User: The target is a bacterial helix-turn-helix protein, or possibly one domain of it: MEINIIKTEKEYKEALKELDNLLYAKENSSKAEKLEILSILVEDYENKHYKIEAPDPIEAINFRIEQLGLSRKDLEKSIGSRSKVSEILNKRRPLTLSMIRKLHKNLNIPADILIQEIHTKRA
The starting design is a 68-residue minibinder: MSLKVRVLKHRITFLLHETYPDDFRKLMELLHKKGMIVESNDSTETKIAKLKVMYEAAKKALAAYEAQ

Here is the predicted structure of the unmutated complex.
Amino acid sequence: MEINIIKTEKEYKEALKELDNLLYAKENSSKAEKLEILSILVEDYENKHYKIEAPDPIEAINFRIEQLGLSRKDLEKSIGSRSKVSEILNKRRPLTLSMIRKLHKNLNIPADILIQEIHTKRA
Amino acid sequence: MSLKVRVLKHRITFLLHETYPDDFRKLMELLHKKGMIVESNDSTETKIAKLKVMYEAAKKALAAYEAQ
């Protein structure tokens, strides 16, 4: 396989088919190297040609507390008073840097998700 | 972490972002209900198998979204 920057949608779709072949094939060192390189090339094309938005931070918080079996009260340690937690979850107040650090530390939510703009969504 | 696991997670994340920008929770809840959530104590082979099921579902969901 010749390795080149992907420049067209046709090349991208062909690369995706080869990527799938490598993902489902029995692994060996040659195929592992091809898989890694091809995934980088595919990601490069996607970053240039697709608008990629991070998940909504509030959705990520709600998802994480559900995973941990926690409630909104457990957010008080990271956010503050009951009213401030409510305001944050209803998107009436932005997350501060202090809140982001505590949410990352206490709930293990990636910080790069938490720093996204709350009111912006695709569609 | 296995290369295949890393690549599969990235592919799934990209497809979910393109398909369900407003409903990521619903997809994760459906996958959880089907027992397809990858566990930290799963073997690498089990993680890959679960991620492949998720990947095929994500591709199908995107194709349906794009067809409308």
Where does it sit?

Advisor: The structures and binding outcomes here are all computed, and none is measured. Binder helix 1 lies along the target's hydrophobic Leu19, Leu23, Leu35, Tyr50 and Ile52 and its acidic Glu36, Glu43 and Glu46. Helix 2 reaches target Phe63 and Glu66, while helix 3 meets target Asp20 and Tyr24. Each candidate is made from, and compared with, the best design so far, called the reference.

User: How would H10R change the binder's engagement with the target?

Advisor: It is predicted to strengthen engagement. In binder helix 1, His10 rests against target Glu43. Arg10 keeps that contact and adds salt bridges to target Glu43 and Glu46. Arginine is longer and more reliably positive than histidine, which probably suits this acidic patch. The swap is carried forward.

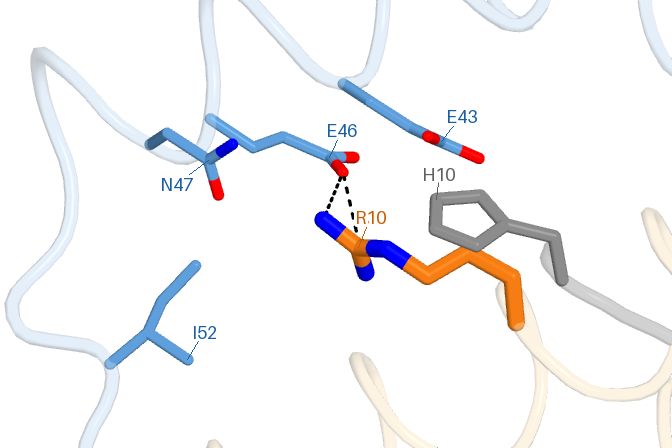
H10R beside target Glu43, Glu46, Asn47 and Ile52, with the old side chain gray, the new one orange and target residues blue. Throughout, dashed lines are the polar contacts of just the one model drawn; the text follows the consensus of the predictions, so the two can differ.

User: Does L16I make the binder stick better?

Advisor: No, predicted binding stays roughly where it was. Leu16, in binder helix 1, has no steady target contact, whereas Ile16 leans on target Phe63. The added contact brings no clear benefit, so Leu16 stays.

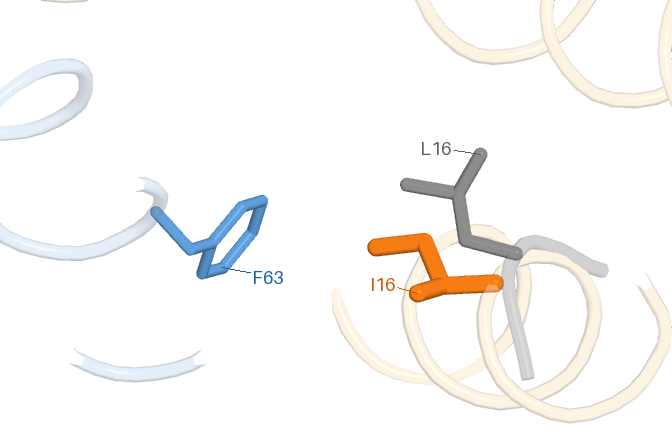
L16I with target Phe63.

User: Compared with the reference, does the I12R candidate have improved binding?

Advisor: No, predicted binding declines sharply. Neither side chain at this helix 1 position makes steady contact with the target, so the contacts don't explain the drop. Ile12 may support the binder's own hydrophobic core, where a charge would be costly. It is retained.

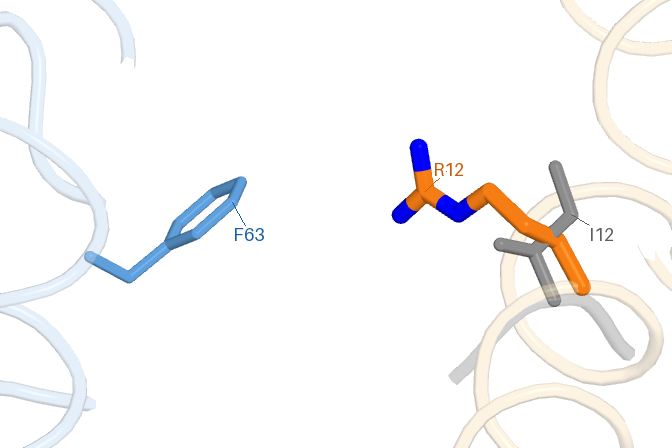
I12R with target Phe63.

User: Would L3P strengthen the binder's grip?

Advisor: No, the modelled grip is about the same. Binder Leu3 nestles against target Ala32, Leu35 and Glu36, while proline keeps only the Glu36 contact. Proline often breaks helices, but may be tolerated here because it falls in the first turn of helix 1. The reference stands.

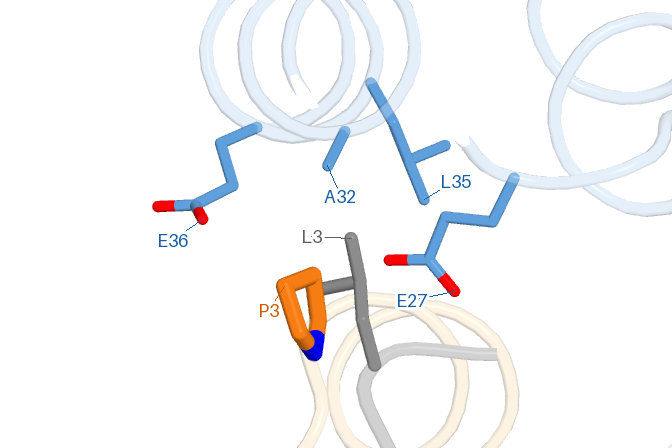
L3P with target Glu27, Ala32, Leu35 and Glu36.

User: What's the effect of G35D on binding?

Advisor: Positive, by prediction. Gly35, in binder helix 2, has no lasting target contact, and Asp35 only grazes target Pro110. The binder also shifts on the target, and its His17 loses a hydrogen bond to the backbone of target Glu53. These contacts don't account for the gain, though replacing a flexible glycine may steady the helix. Asp35 joins Arg10 in the reference.

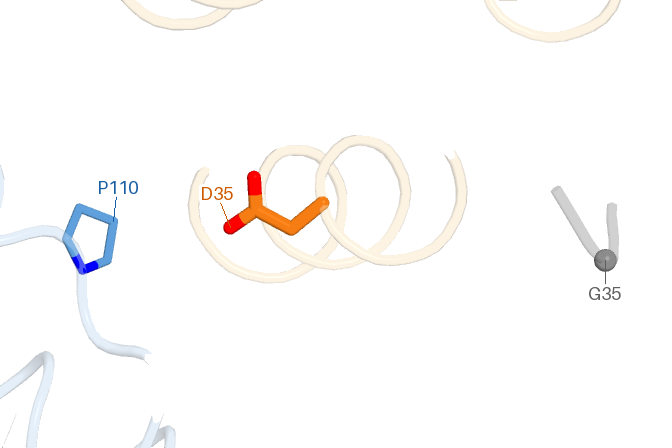
G35D near target Pro110, with the old binder laid onto the new pose.

User: How would K4Y change engagement?

Advisor: It leaves predicted engagement essentially unchanged. Lys4, in binder helix 1, touches target Leu23 and hydrogen-bonds to the backbone of Leu23 and Ala25. Tyrosine gives up those bonds and lies against target Leu23, Glu27 and Leu35, while binder Arg25 gains contact with target Phe63. The added packing may offset the lost bonds. Lys4 stays.

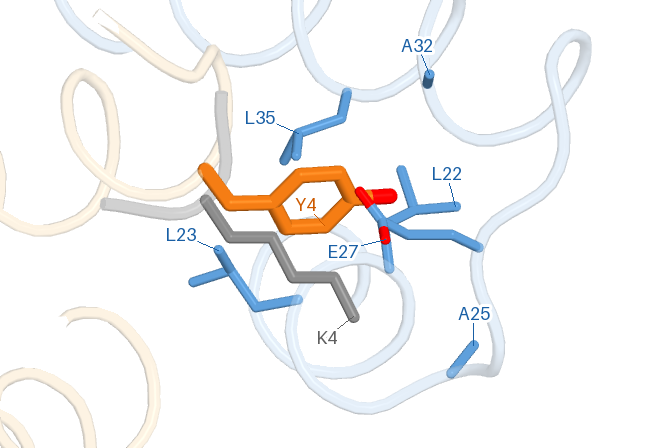
K4Y with target Leu22, Leu23, Ala25, Glu27, Ala32 and Leu35.

User: Does F14Y help the binder stick?

Advisor: No, computed binding holds about level. Either ring at this helix 1 position sits against target Glu46, Tyr50 and Ile52, and the added hydroxyl finds no steady hydrogen bond across the interface. The binder keeps Phe14.

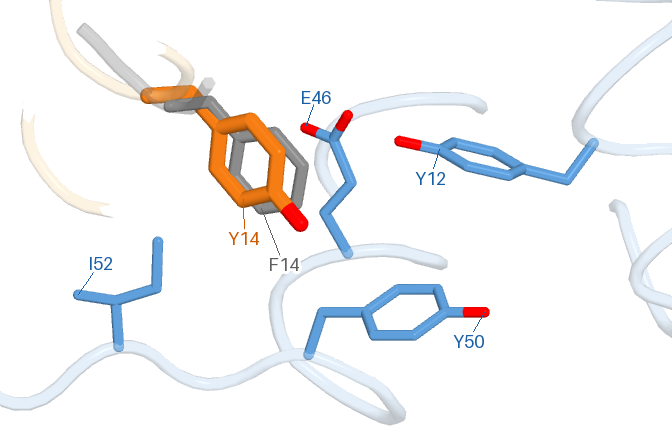
F14Y with target Tyr12, Glu46, Tyr50 and Ile52.

User: Does the L3G candidate bind better than the reference?

Advisor: No, predicted binding is on a par. Glycine loses leucine's contact with target Ala32 and merely brushes Leu35 and Glu36, while binder Arg25 picks up target Phe63. Packing at this tip of helix 1 seems to contribute little. The swap is not kept.

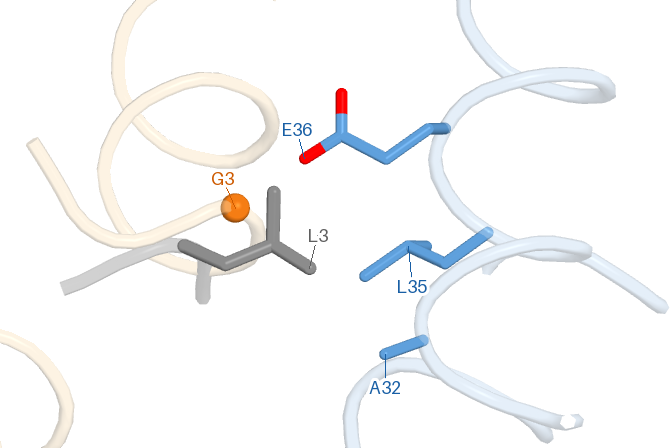
L3G with target Ala32, Leu35 and Glu36.

User: Would Y55H tighten the grip?

Advisor: No, the expected grip is much as before. Tyr55, in binder helix 3, rests on target Asp20 and hydrogen-bonds to it. The shorter histidine only skims target Asp20 and Leu23, and binder Arg25 again meets target Phe63. The hydrogen bond appears dispensable, but Tyr55 remains in the reference.

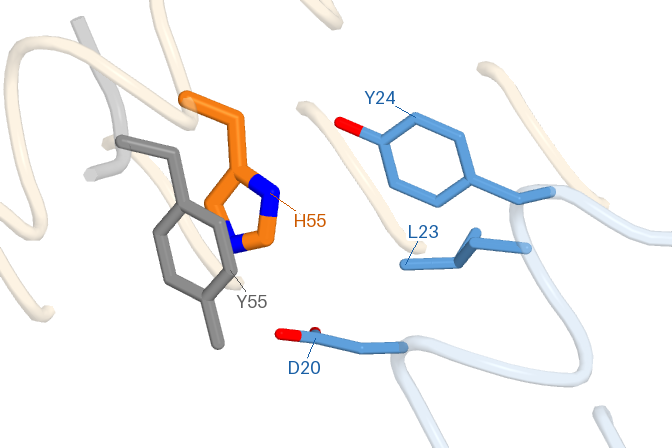
Y55H with target Asp20, Leu23 and Tyr24.

User: What's the effect of L8I?

Advisor: Neutral, as modelled. Leucine and isoleucine both touch target Leu23 from binder helix 1, and their similar size and hydrophobicity probably let them do the same job. The binder keeps Leu8.

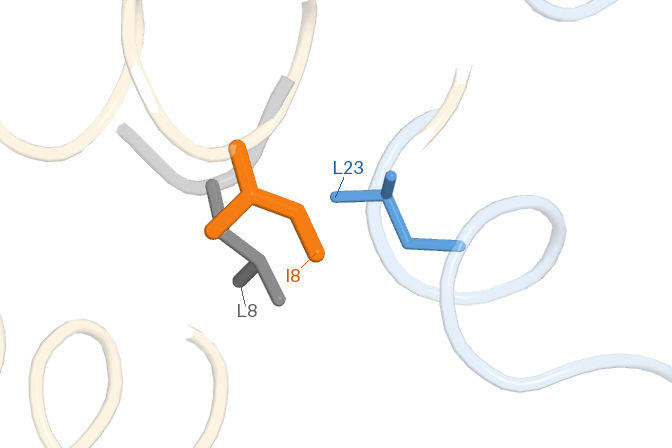
L8I with target Leu23.

User: How would K59N alter engagement?

Advisor: Predicted engagement is about the same. Lys59, in binder helix 3, forms a salt bridge with target Asp20, whereas asparagine has no steady partner on the target. Elsewhere, binder Arg25 and Met28 gain contacts with target Phe63 and Ile113, respectively. Those may compensate, or the bridge may be worth little. Lys59 stays.

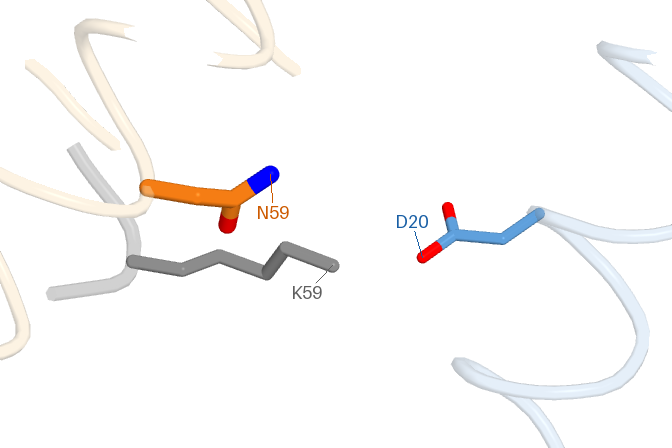
K59N with target Asp20.

User: Does L3Y make the binder stick better?

Advisor: No, modelled binding stays roughly level. Tyrosine touches target Glu36 and hydrogen-bonds to it, but loses leucine's contacts with target Ala32 and Leu35. With proline and glycine faring similarly, binder position 3 looks permissive. Leu3 remains.

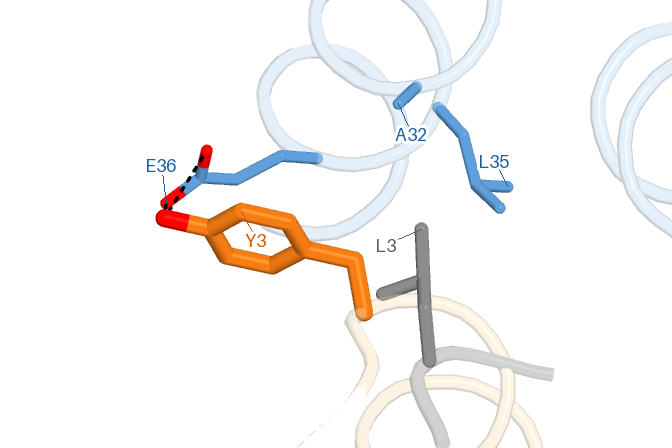
L3Y with target Ala32, Leu35 and Glu36.

User: Against the reference, does D35N improve binding?

Advisor: No, predicted binding is comparable. Binder Asp35 grazes target Pro110, while Asn35 makes a similarly faint contact with target His104. The negative charge therefore seems unnecessary. The reference is unchanged.

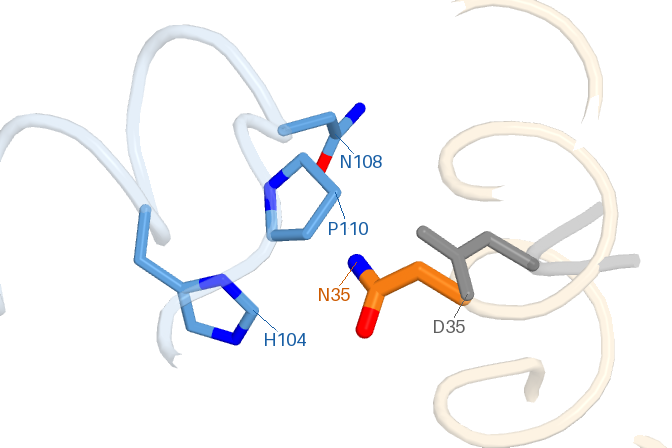
D35N with target His104, Asn108 and Pro110.

User: Would D35S strengthen the grip?

Advisor: No, the computed grip is about equal. Serine sits more fully against target Pro110 than aspartate does, and binder Arg25 and Met28 pick up target Phe63 and Ile113. Since aspartate, asparagine and serine perform alike, the earlier gain plausibly comes from replacing glycine. The binder keeps Asp35.

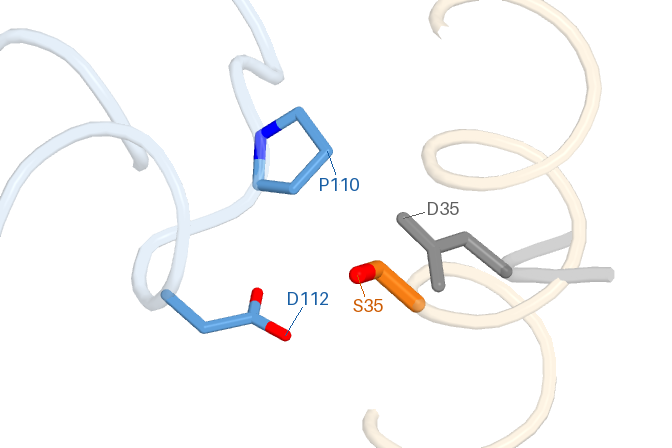
D35S with target Pro110 and Asp112.

User: What's the effect of H32I?

Advisor: Positive, and the predicted gain is large. His32, in binder helix 2, touches target Gln67 and hydrogen-bonds to it. Ile32 instead settles against target Phe63, Arg64 and Pro110. Along the same helix, binder Arg25, Met28 and Leu31 gain contacts with target Phe63, Ile113 and Pro55, respectively. A branched hydrocarbon probably suits the phenylalanine and proline rings and the arginine's carbon stem, helping helix 2 seat more closely. The swap is carried forward.

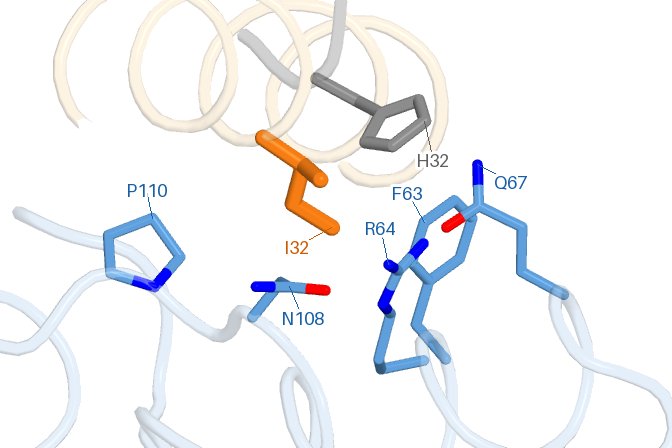
H32I with target Phe63, Arg64, Gln67, Asn108 and Pro110.

User: How would I32T change engagement?

Advisor: It is predicted to weaken engagement. Threonine hydrogen-bonds to target Arg64 and the backbone of Asn108, and rests against Asn108, but gives up isoleucine's packing with target Phe63, Arg64 and Pro110. Binder His17, Phe24 and Met28 gain contacts with target Ala54, Ala60 and Pro110, respectively. However, binder Met28 and Leu31 leave target Pro55, and binder Arg25 loses its salt bridge to target Glu66. As with histidine, hydrogen bonding seems a poor substitute for nonpolar packing here. Ile32 stays.

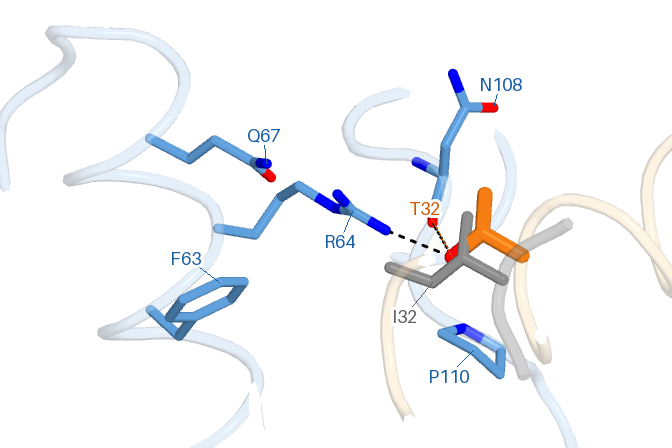
I32T with target Phe63, Arg64, Gln67, Asn108 and Pro110.

User: Which candidate is best overall?

Advisor: The one carrying H10R+G35D+H32I, which is predicted to bind far better than the start and has a confidently modelled interface: MSLKVRVLKRRITFLLHETYPDDFRKLMELLIKKDMIVESNDSTETKIAKLKVMYEAAKKALAAYEAQ

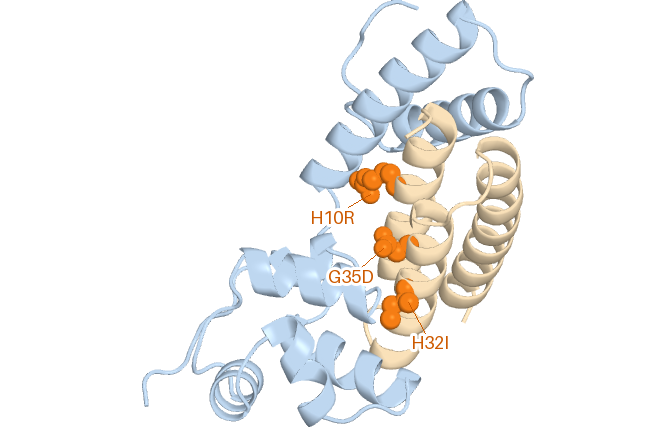
The final complex, with the target pale blue, the binder pale orange and the side chains of H10R+G35D+H32I as orange spheres.

User: What does this target want from a binder?

Advisor: On binder helix 1, the predictions favor positive side chains facing the target's glutamates. Arginine outperforms histidine at position 10, and in the final model binder Arg10 and Arg11 pair with target Glu46, while binder Arg6 pairs with target Glu36. Hydrophobic contacts flank these: binder Val7 and Leu8 meet target Leu23, and an aromatic ring at position 14 covers target Tyr50 and Ile52. Binder Arg6, Val7 and Arg11 are never varied, so their value is inferred from contacts alone.

On helix 2, the predictions favor a nonpolar face, with binder Ile32 alongside Phe24, Met28 and Leu31, over the target patch around Pro55, Phe63, Pro110 and Ile113. Aspartate, asparagine or serine serves at binder position 35.

Helix 3 adds polar contacts with target Asp20 and Tyr24, though binder positions 55 and 59 each tolerate the swap tried, as do 3 and 4 in helix 1. The choices the predictions disfavor in the binder are histidine at 10, arginine at 12, glycine at 35, and polar histidine or threonine at 32, even though both form hydrogen bonds there.